# Side-chain substitutions in a minibinder against YjcF

The target was YjcF, a putative N-acetyltransferase from Bacillota.

Target sequence: MITKIYMESLPKDAKVIRKAVFMEEQGFKNEFDEIDDEAAHIVIYNEKELPIATCRVFRDTQIDSYCIGRLAVLKEYRGKNIGAYVINEAEKYVFEKGGHRVDLHAQCRVSSFYQKLGFSQYGGVDDDEGCPHIWMRKLI

Starting minibinder sequence: QDPPLTPAAREGFAAFLAKLRRVKAGRARNYLIYRSQQLFGGFEFLRRLLDRMRRALDRGELDDAAIARFTAEYLGYARAQQ

The two are predicted to dock like this:
Amino acid sequence: MITKIYMESLPKDAKVIRKAVFMEEQGFKNEFDEIDDEAAHIVIYNEKELPIATCRVFRDTQIDSYCIGRLAVLKEYRGKNIGAYVINEAEKYVFEKGGHRVDLHAQCRVSSFYQKLGFSQYGGVDDDEGCPHIWMRKLI
Amino acid sequence: QDPPLTPAAREGFAAFLAKLRRVKAGRARNYLIYRSQQLFGGFEFLRRLLDRMRRALDRGELDDAAIARFTAEYLGYARAQQ
Repeated sequence: MITKIYMESLPKDAKVIRKAVFMEEQGFKNEFDEIDDEAAHIVIYNEKELPIATCRVFRDTQIDSYCIGRLAVLKEYRGKNIGAYVINEAEKYVFEKGGHRVDLHAQCRVSSFYQKLGFSQYGGVDDDEGCPHIWMRKLI
Repeated sequence: QDPPLTPAAREGFAAFLAKLRRVKAGRARNYLIYRSQQLFGGFEFLRRLLDRMRRALDRGELDDAAIARFTAEYLGYARAQQ
């Protein structure tokens, strides 16, 4: 697998994956936002150079944290630990930038995935377009 | 009983409210509220105001009119603090 990190804007490869996963499969209506213009976008490519997974990472200096969001793996590539691989690549990126804290807003139904990766719940359950979510964080 | 609002806290909360009004996506508004809860949680009034904003967002009720009403509540509080 090959990792590419796009710094200036939302690349087409990440947009296509997020549309397929969050909009078409999961039914979110407000997928893209202004954070996409500030974030680093991580895209994972398979051996055929096809984009198969993505996430975004942005820095918030006021709370001294980086935030990972929009983790998506194309359906046919799930169950192969690619989600964990994306998170590890994002954490490496954060570490290389001098970051020590990573926050993310997880769907409740997958919080155990992040717990296994060392994230802990912070705060209570909230809602995102009818989908229960929790904020989680990890010190790296 | 709340501590006095510093100039930095006053400016920061006002900036949060202005950005909250400008962004369109609920996920972006959720993040703004999340970070503001960390920054302003030491002020009981602001913590309660932010909790109300979060509940309104969860119910699909955090529109421009609601944000204007929350802003007016903050301005009243900030004025009373002086």

Every structure and every effect on binding described here was computed, not measured in an experiment.

## 1. D58R

The first candidate carried D58R, and its predicted binding was weaker than that of the starting design, which remained the incumbent. In the binder's third helix, D58 had rested against target D126 and D127 and hydrogen-bonded to the D127 backbone. Arginine might seem a natural partner for those acidic residues, but the candidate could not be placed reliably on the target, so the cause stayed unclear.

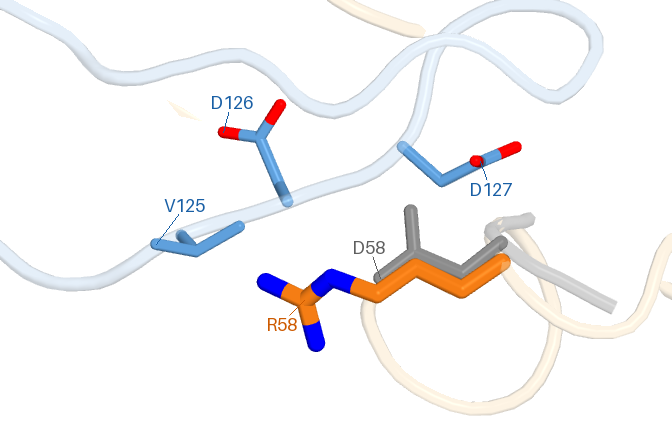
D58R laid onto the earlier design's pose, with the old side chain in gray, the new one in orange and target V125, D126 and D127 in blue. Here and below, any dashes link polar atoms that lie close in one sampled model; only those that persist from model to model count as bonds in the text.

## 2. Y31T

Introducing Y31T sharply lowered the predicted affinity. From the binder's second helix, Y31 had nestled against target F58, D60 and W135, with a hydrogen bond to D60. No dependable pose emerged with threonine, which was probably too short to replace either the ring's packing or the hydroxyl at its tip.

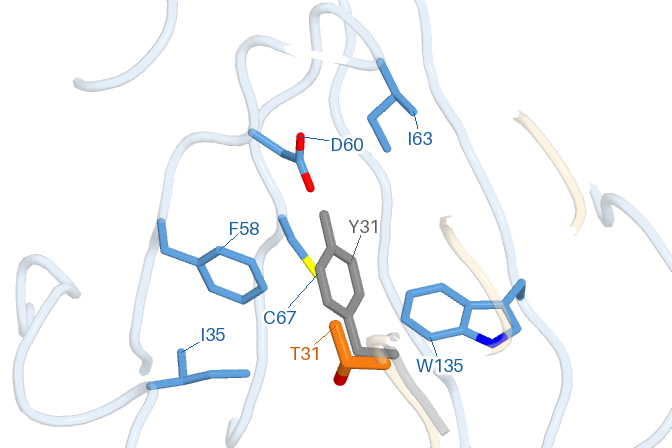
Y31T laid onto the earlier design's pose, near target F58, D60 and W135.

## 3. Q38E

Candidate Q38E showed a loss in computed affinity. Binder Q38, in helix 2, had touched target I63 and hydrogen-bonded to target R101. Glutamate could in principle pair with that arginine, but an added negative charge may have suited this largely acidic site poorly. The candidate's pose was too uncertain to confirm that.

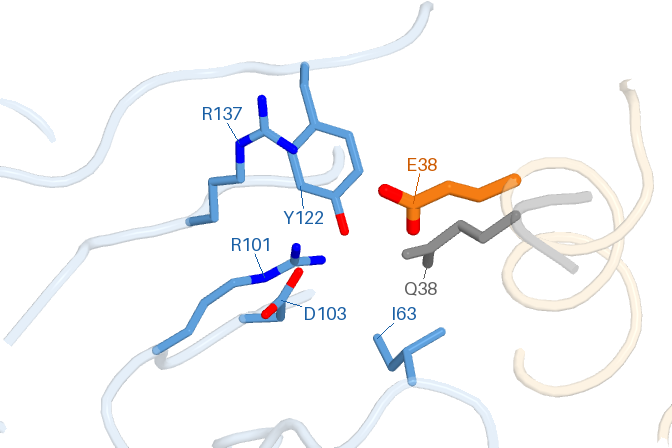
Q38E beside target I63, R101, D103, Y122 and R137.

## 4. A28T

With A28T, binding was predicted to deteriorate. Binder A28, early in helix 2, had no consistent partner on the target, and the candidate gave no trustworthy pose, so contacts did not explain the result. Threonine branches close to the backbone and favors helices less than alanine does, which may have contributed.

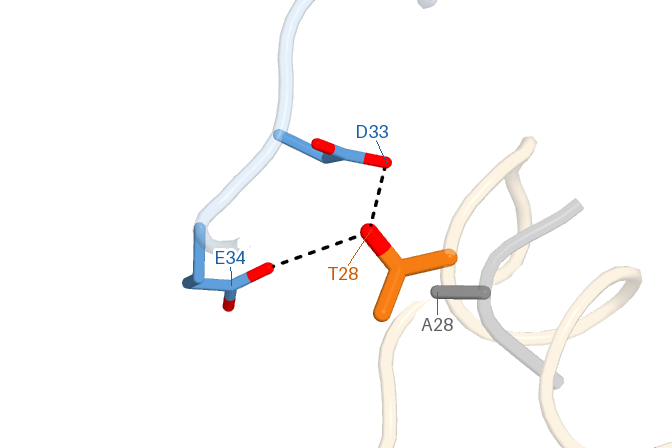
A28T near target D33 and E34.

## 5. V23F

The V23F candidate was predicted to bind more strongly than the incumbent, and replaced it. In the loop before the binder's second helix, V23 had only grazed target E34. Phenylalanine lay against E34, I35 and E38 of a target helix, suggesting that its larger ring reached a surface valine could not.

The whole pose shifted too. Binder K19 and R22 gained salt bridges to target E38, and the binder's K24 backbone hydrogen-bonded to target E34. In exchange, binder N30 lost its hydrogen bonds to target D126 and W135, as did binder Y34 to target D103. The gain may have reflected this rearrangement as well as the ring itself.

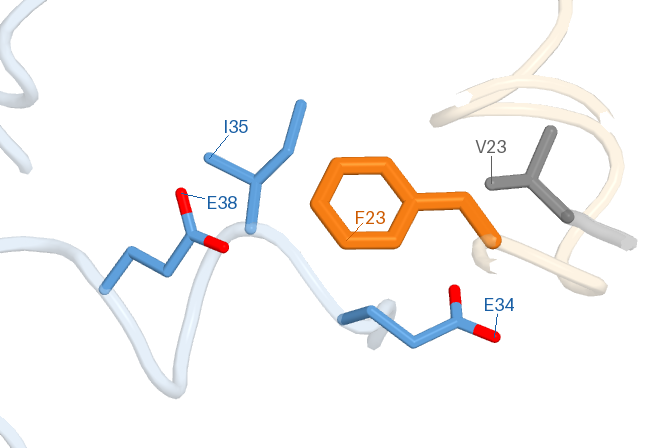
V23F alongside target E34, I35 and E38.

## 6. Y34A

Once Y34A was made, the binder was expected to grip the target more tightly, and the substitution was carried forward with V23F. In helix 2, Y34 had contacted target H105, D126, D128 and W135 and hydrogen-bonded to the D127 backbone. Alanine kept only the W135 contact.

Nearby, binder R27 gained packing against target N30, binder N30 met target D128, and binder R35 hydrogen-bonded to target Y122. Binder F23 and R35 gave up packing against target I35 and Q62, respectively. Despite its own contacts, the tyrosine may have kept the helix from settling comfortably.

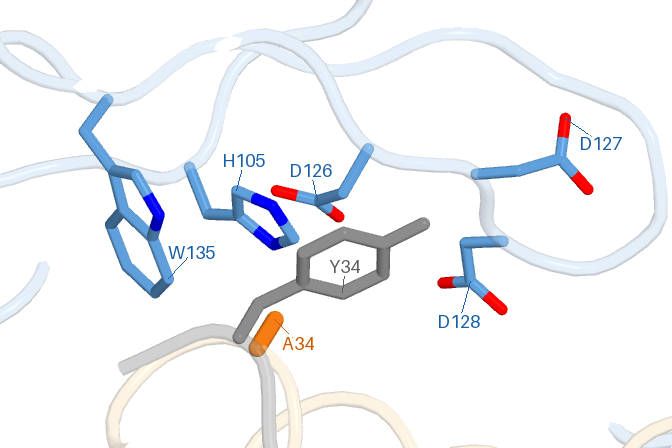
Y34A among target H105, D126, D127, D128 and W135.

## 7. Y31V

This candidate carried Y31V, and its modelled binding was far weaker than the incumbent's. Binder Y31 had by now been sitting among target I35, F58, D60, C67 and W135, still hydrogen-bonded to D60. Valine, like threonine, yielded no reliable pose. With polar and nonpolar short replacements both faring badly, the position appeared to need tyrosine's reach, ring or hydroxyl, though these were not tested separately.

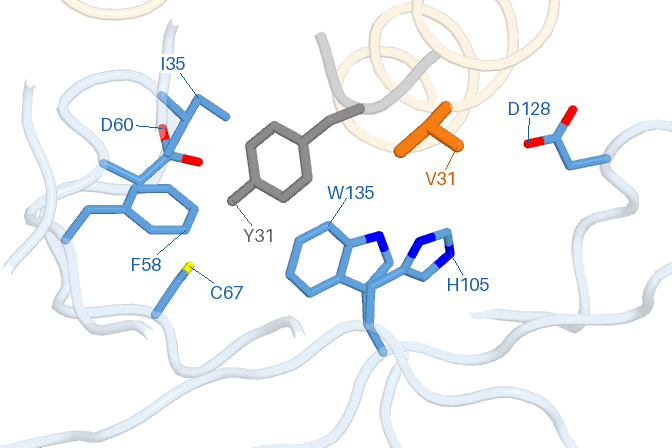
Y31V among target I35, F58, D60, C67 and W135.

## 8. R35K

Introducing R35K into helix 2 greatly reduced the computed affinity. Arginine had formed a salt bridge with target D60, leaned on I63 and W135, and hydrogen-bonded to Y122. Lysine kept the bridge and packing but hydrogen-bonded to target Q62 instead, while binder Y31 lost packing against target D60 and C67. Charge alone seemed insufficient: arginine's broad, flat tip may have helped organize the patch it shared with Y31.

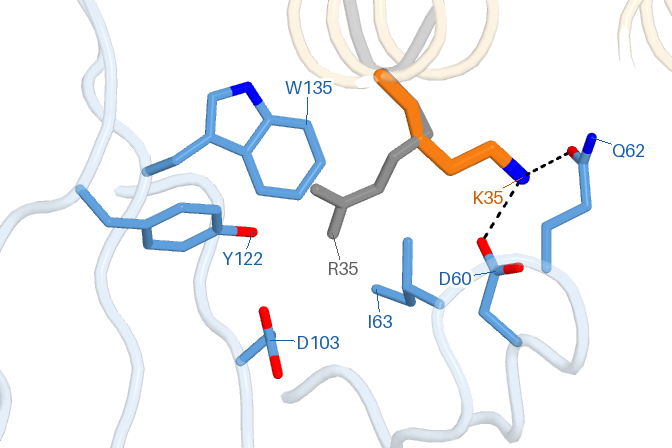
R35K with target D60, Q62, I63, Y122 and W135.

## 9. R69S

Candidate R69S showed essentially no change in predicted affinity and was not adopted. Neither arginine nor serine made lasting contact with the target from this spot in the binder's fourth helix, which probably explained the indifference. Binder A34 lost its packing against target W135 at no apparent cost.

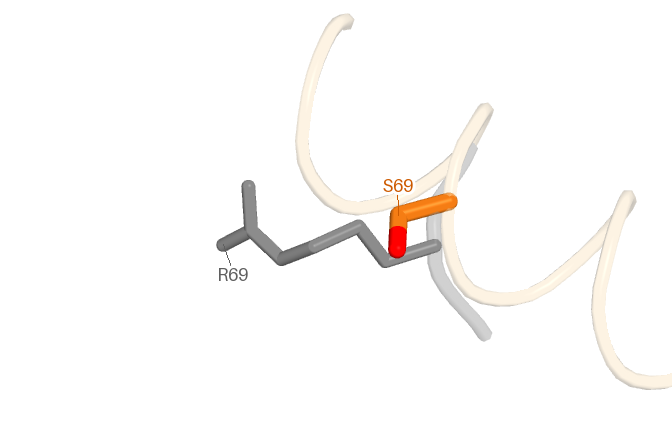
R69S, with no target residue close enough to be drawn.

## 10. A34L

With A34L, binding was predicted to stay about the same, and the incumbent kept its alanine. Leucine touched target D126 in place of W135. Binder F23 gained contact with target E38, while binder N30 lost target D128 and binder R54 lost its hydrogen bond to the target's D127 backbone. A larger aliphatic side chain thus seemed tolerable here, without any net benefit.

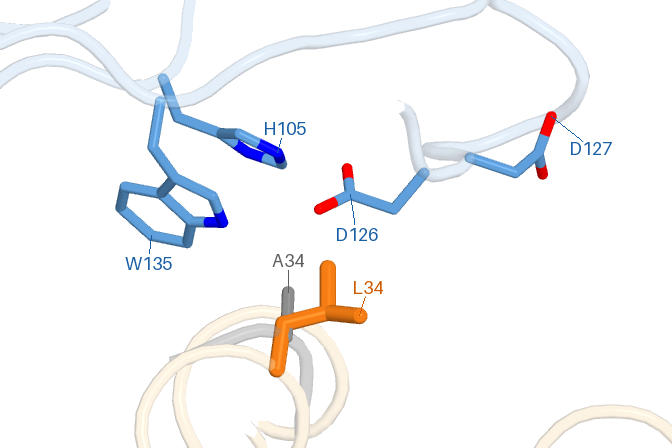
A34L near target H105, D126, D127 and W135.

## 11. F23Y

The F23Y candidate was computed to bind about as strongly as the incumbent, so phenylalanine stayed. Either ring rested on target E34 from the binder's loop. Tyrosine added a hydrogen bond to target E38, but binder K19 lost its salt bridge to that same residue, so one polar interaction may simply have replaced another.

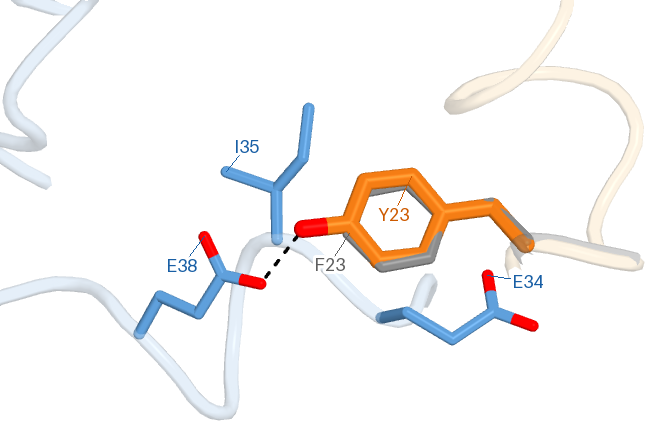
F23Y beside target E34, I35 and E38.

## 12. L39N

Once L39N was made, the binder was expected to hold the target more loosely. In helix 2, L39 had lain against the target's loop residues Q62 and I63; asparagine traded that packing for a hydrogen bond to Q62. Binder S36 and Q38 gained hydrogen bonds to target Q62 and the G124 backbone, respectively, while the binder's G12 backbone lost its bond to Q62. The new polar contacts, which must compete with water, apparently did not repay the lost nonpolar packing.

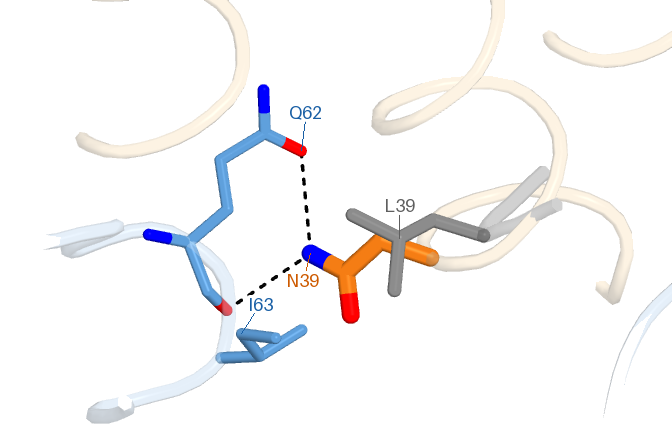
L39N next to target Q62 and I63.

## 13. R54K

This candidate carried R54K, and its predicted binding was stronger than the incumbent's, so the substitution joined V23F and Y34A. From the binder's third helix, lysine hydrogen-bonded to the target's D127 backbone just as arginine had, and binder A34 eased away from target W135. The contacts did not explain the gain, although lysine's smaller tip may have fitted more easily.

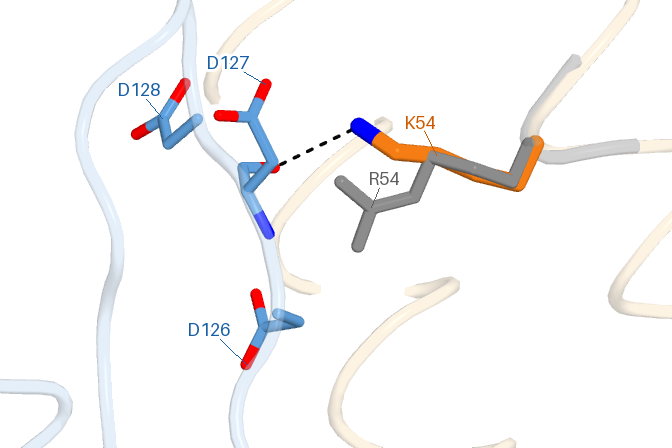
R54K near target D126, D127 and D128.

## 14. A34W

Introducing A34W steeply lowered the modelled affinity. Alanine had only brushed target H105, D126 and W135, whereas tryptophan pressed against I63, D103, Y122 and W135. Binder R35 also gained packing against target D60, and binder K54 a salt bridge to target D126.

The losses lay farther away: the binder's G12 backbone bond to target Q62, its R22 salt bridge to target E38, and its R27 contact with target N30. The bulky ring may have made its own contacts at the expense of the wider fit.

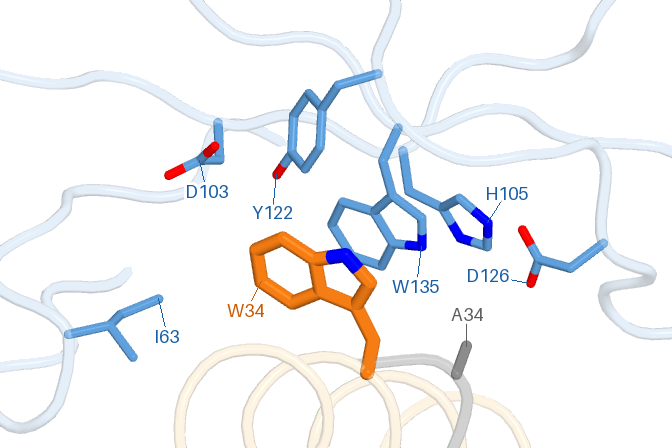
A34W among target I63, D103, H105, Y122, D126 and W135.

## 15. A34H

Candidate A34H showed a large loss in predicted affinity. Where alanine had made only glancing contact, histidine met target D126 and hydrogen-bonded to the D127 backbone, as the original tyrosine had. Binder F23 gained contact with target E38, but binder K19 lost its salt bridge there and binder Y31 lost contact with target H105. Tyrosine, tryptophan and histidine all trailed alanine while leucine matched it, suggesting that rigid aromatic shape mattered more than size alone.

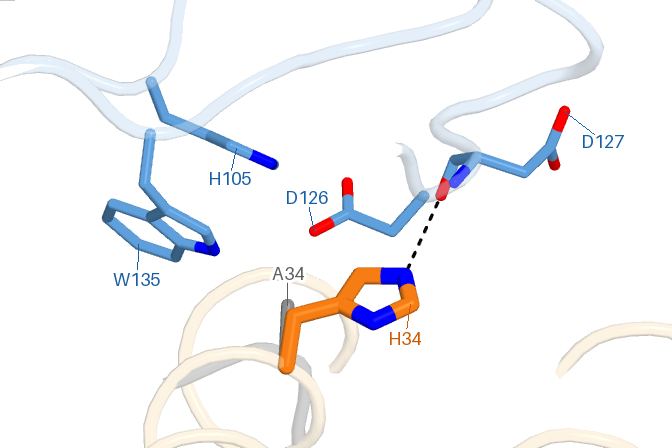
A34H beside target H105, D126, D127 and W135.

## 16. G26P

With G26P, binding was predicted to improve, and this candidate became the incumbent. At the start of the binder's second helix, glycine had made no persistent target contact. Proline rested against target N30, with no contact changes elsewhere. Its ring may have helped both by adding contact surface and by stiffening the backbone, since proline is often comfortable in a helix's first turn.

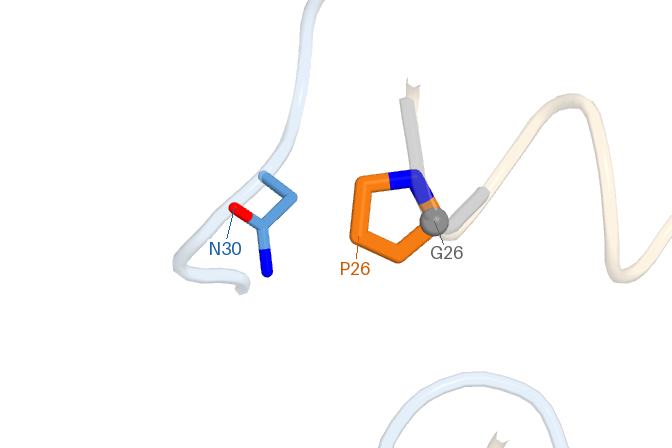
G26P next to target N30.

## 17. R27M

The R27M candidate was predicted to bind far more weakly than the incumbent. In helix 2, R27 had contacted target F28, N30, D128 and E129 and formed salt bridges with E31 and D128, despite the nearby positive charge of target R70. Methionine kept only packing against target N30 and D128. The binder's A28 backbone also lost its hydrogen bond to target D33, and binder Q38 its contact with target W135. A long but neutral side chain apparently could not satisfy these acidic neighbors.

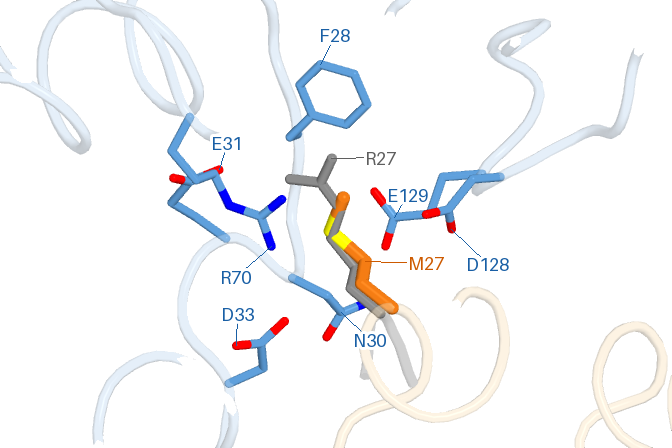
R27M among target F28, N30, E31, R70, D128 and E129.

## 18. R27L

Once R27L was made, the binder's modelled grip was much looser than the incumbent's. Leucine touched target N30 and E31 but could not form arginine's salt bridges. Also lost were the binder's K19 bridge to target E38, its P26 contact with target N30, and its A28 backbone bond to target D33. Together with methionine, this pointed to a need for positive charge at the end of a long side chain.

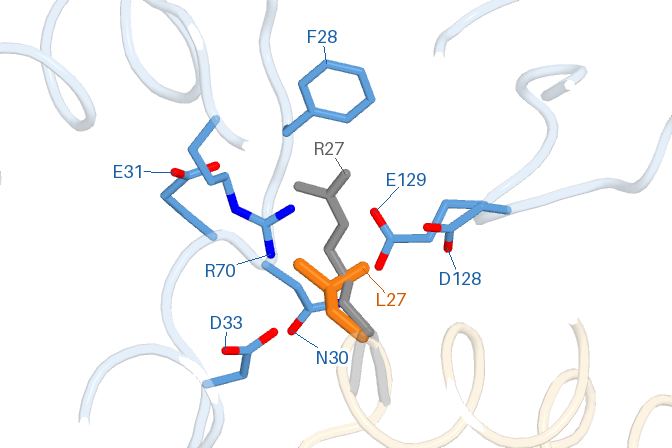
R27L with target F28, N30, E31, D33 and D128.

## 19. R35M

This candidate carried R35M, and its computed binding was weaker than the incumbent's. Methionine preserved packing against target I63 and W135 but gave up the D60 salt bridge and the contacts with Q62. Binder Y31 lost packing against target D60, and binder K19 its bridge to target E38. Since lysine had also fallen short, the position probably depended on arginine's shape together with its charge.

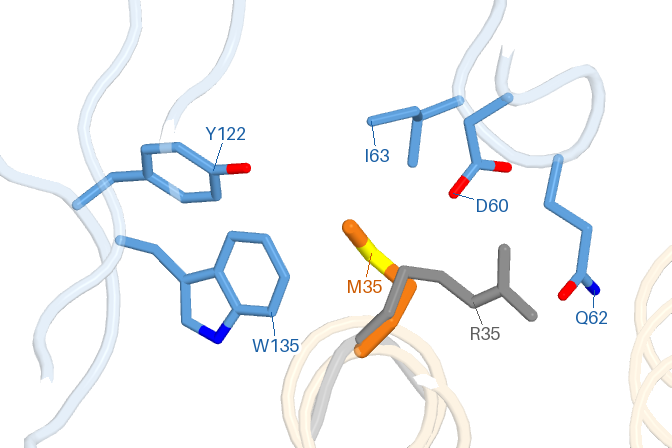
R35M near target D60, Q62, I63, Y122 and W135.

## The resulting design

The best design in the series was candidate 16, which combined V23F, G26P, Y34A and R54K. It was predicted to bind far better than the starting design, and its interface was modelled with confidence.

Final sequence: QDPPLTPAAREGFAAFLAKLRRFKAPRARNYLIARSQQLFGGFEFLRRLLDRMKRALDRGELDDAAIARFTAEYLGYARAQQ

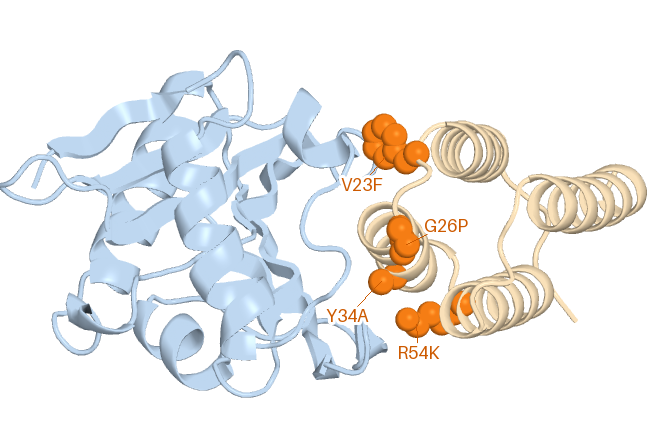
The whole final complex, with the target in pale blue, the binder in pale orange and the side chains that differ from the start as orange spheres.

## What YjcF wanted from a binder

The predictions favored an interface carried by R27, Y31 and R35 on the binder's second helix. R27 paired with target E31 and D128, Y31 lay against target F58 and W135 while hydrogen-bonding to D60, and R35 formed a salt bridge with that same aspartate. Every replacement tried at these positions lowered predicted affinity, even lysine at 35.

Around that core, the predictions favored an aromatic ring at binder position 23 against the target helix bearing E34, with binder K19 and R22 meeting target E38. They also preferred proline at binder position 26, leucine at 39 against target I63, and lysine at 54 by the target's D127 backbone. Binder position 34 did best with alanine or leucine.

The choices to avoid in the binder, by these predictions, were aromatic rings at 34, short side chains at 31, nonpolar replacements for the core arginines, and asparagine at 39. A28T, Q38E and D58R were also disfavored, though only tried on the starting design and for less certain reasons. Extra contacts from a single side chain were a poor guide to predicted affinity unless the rest of the interface was considered with them.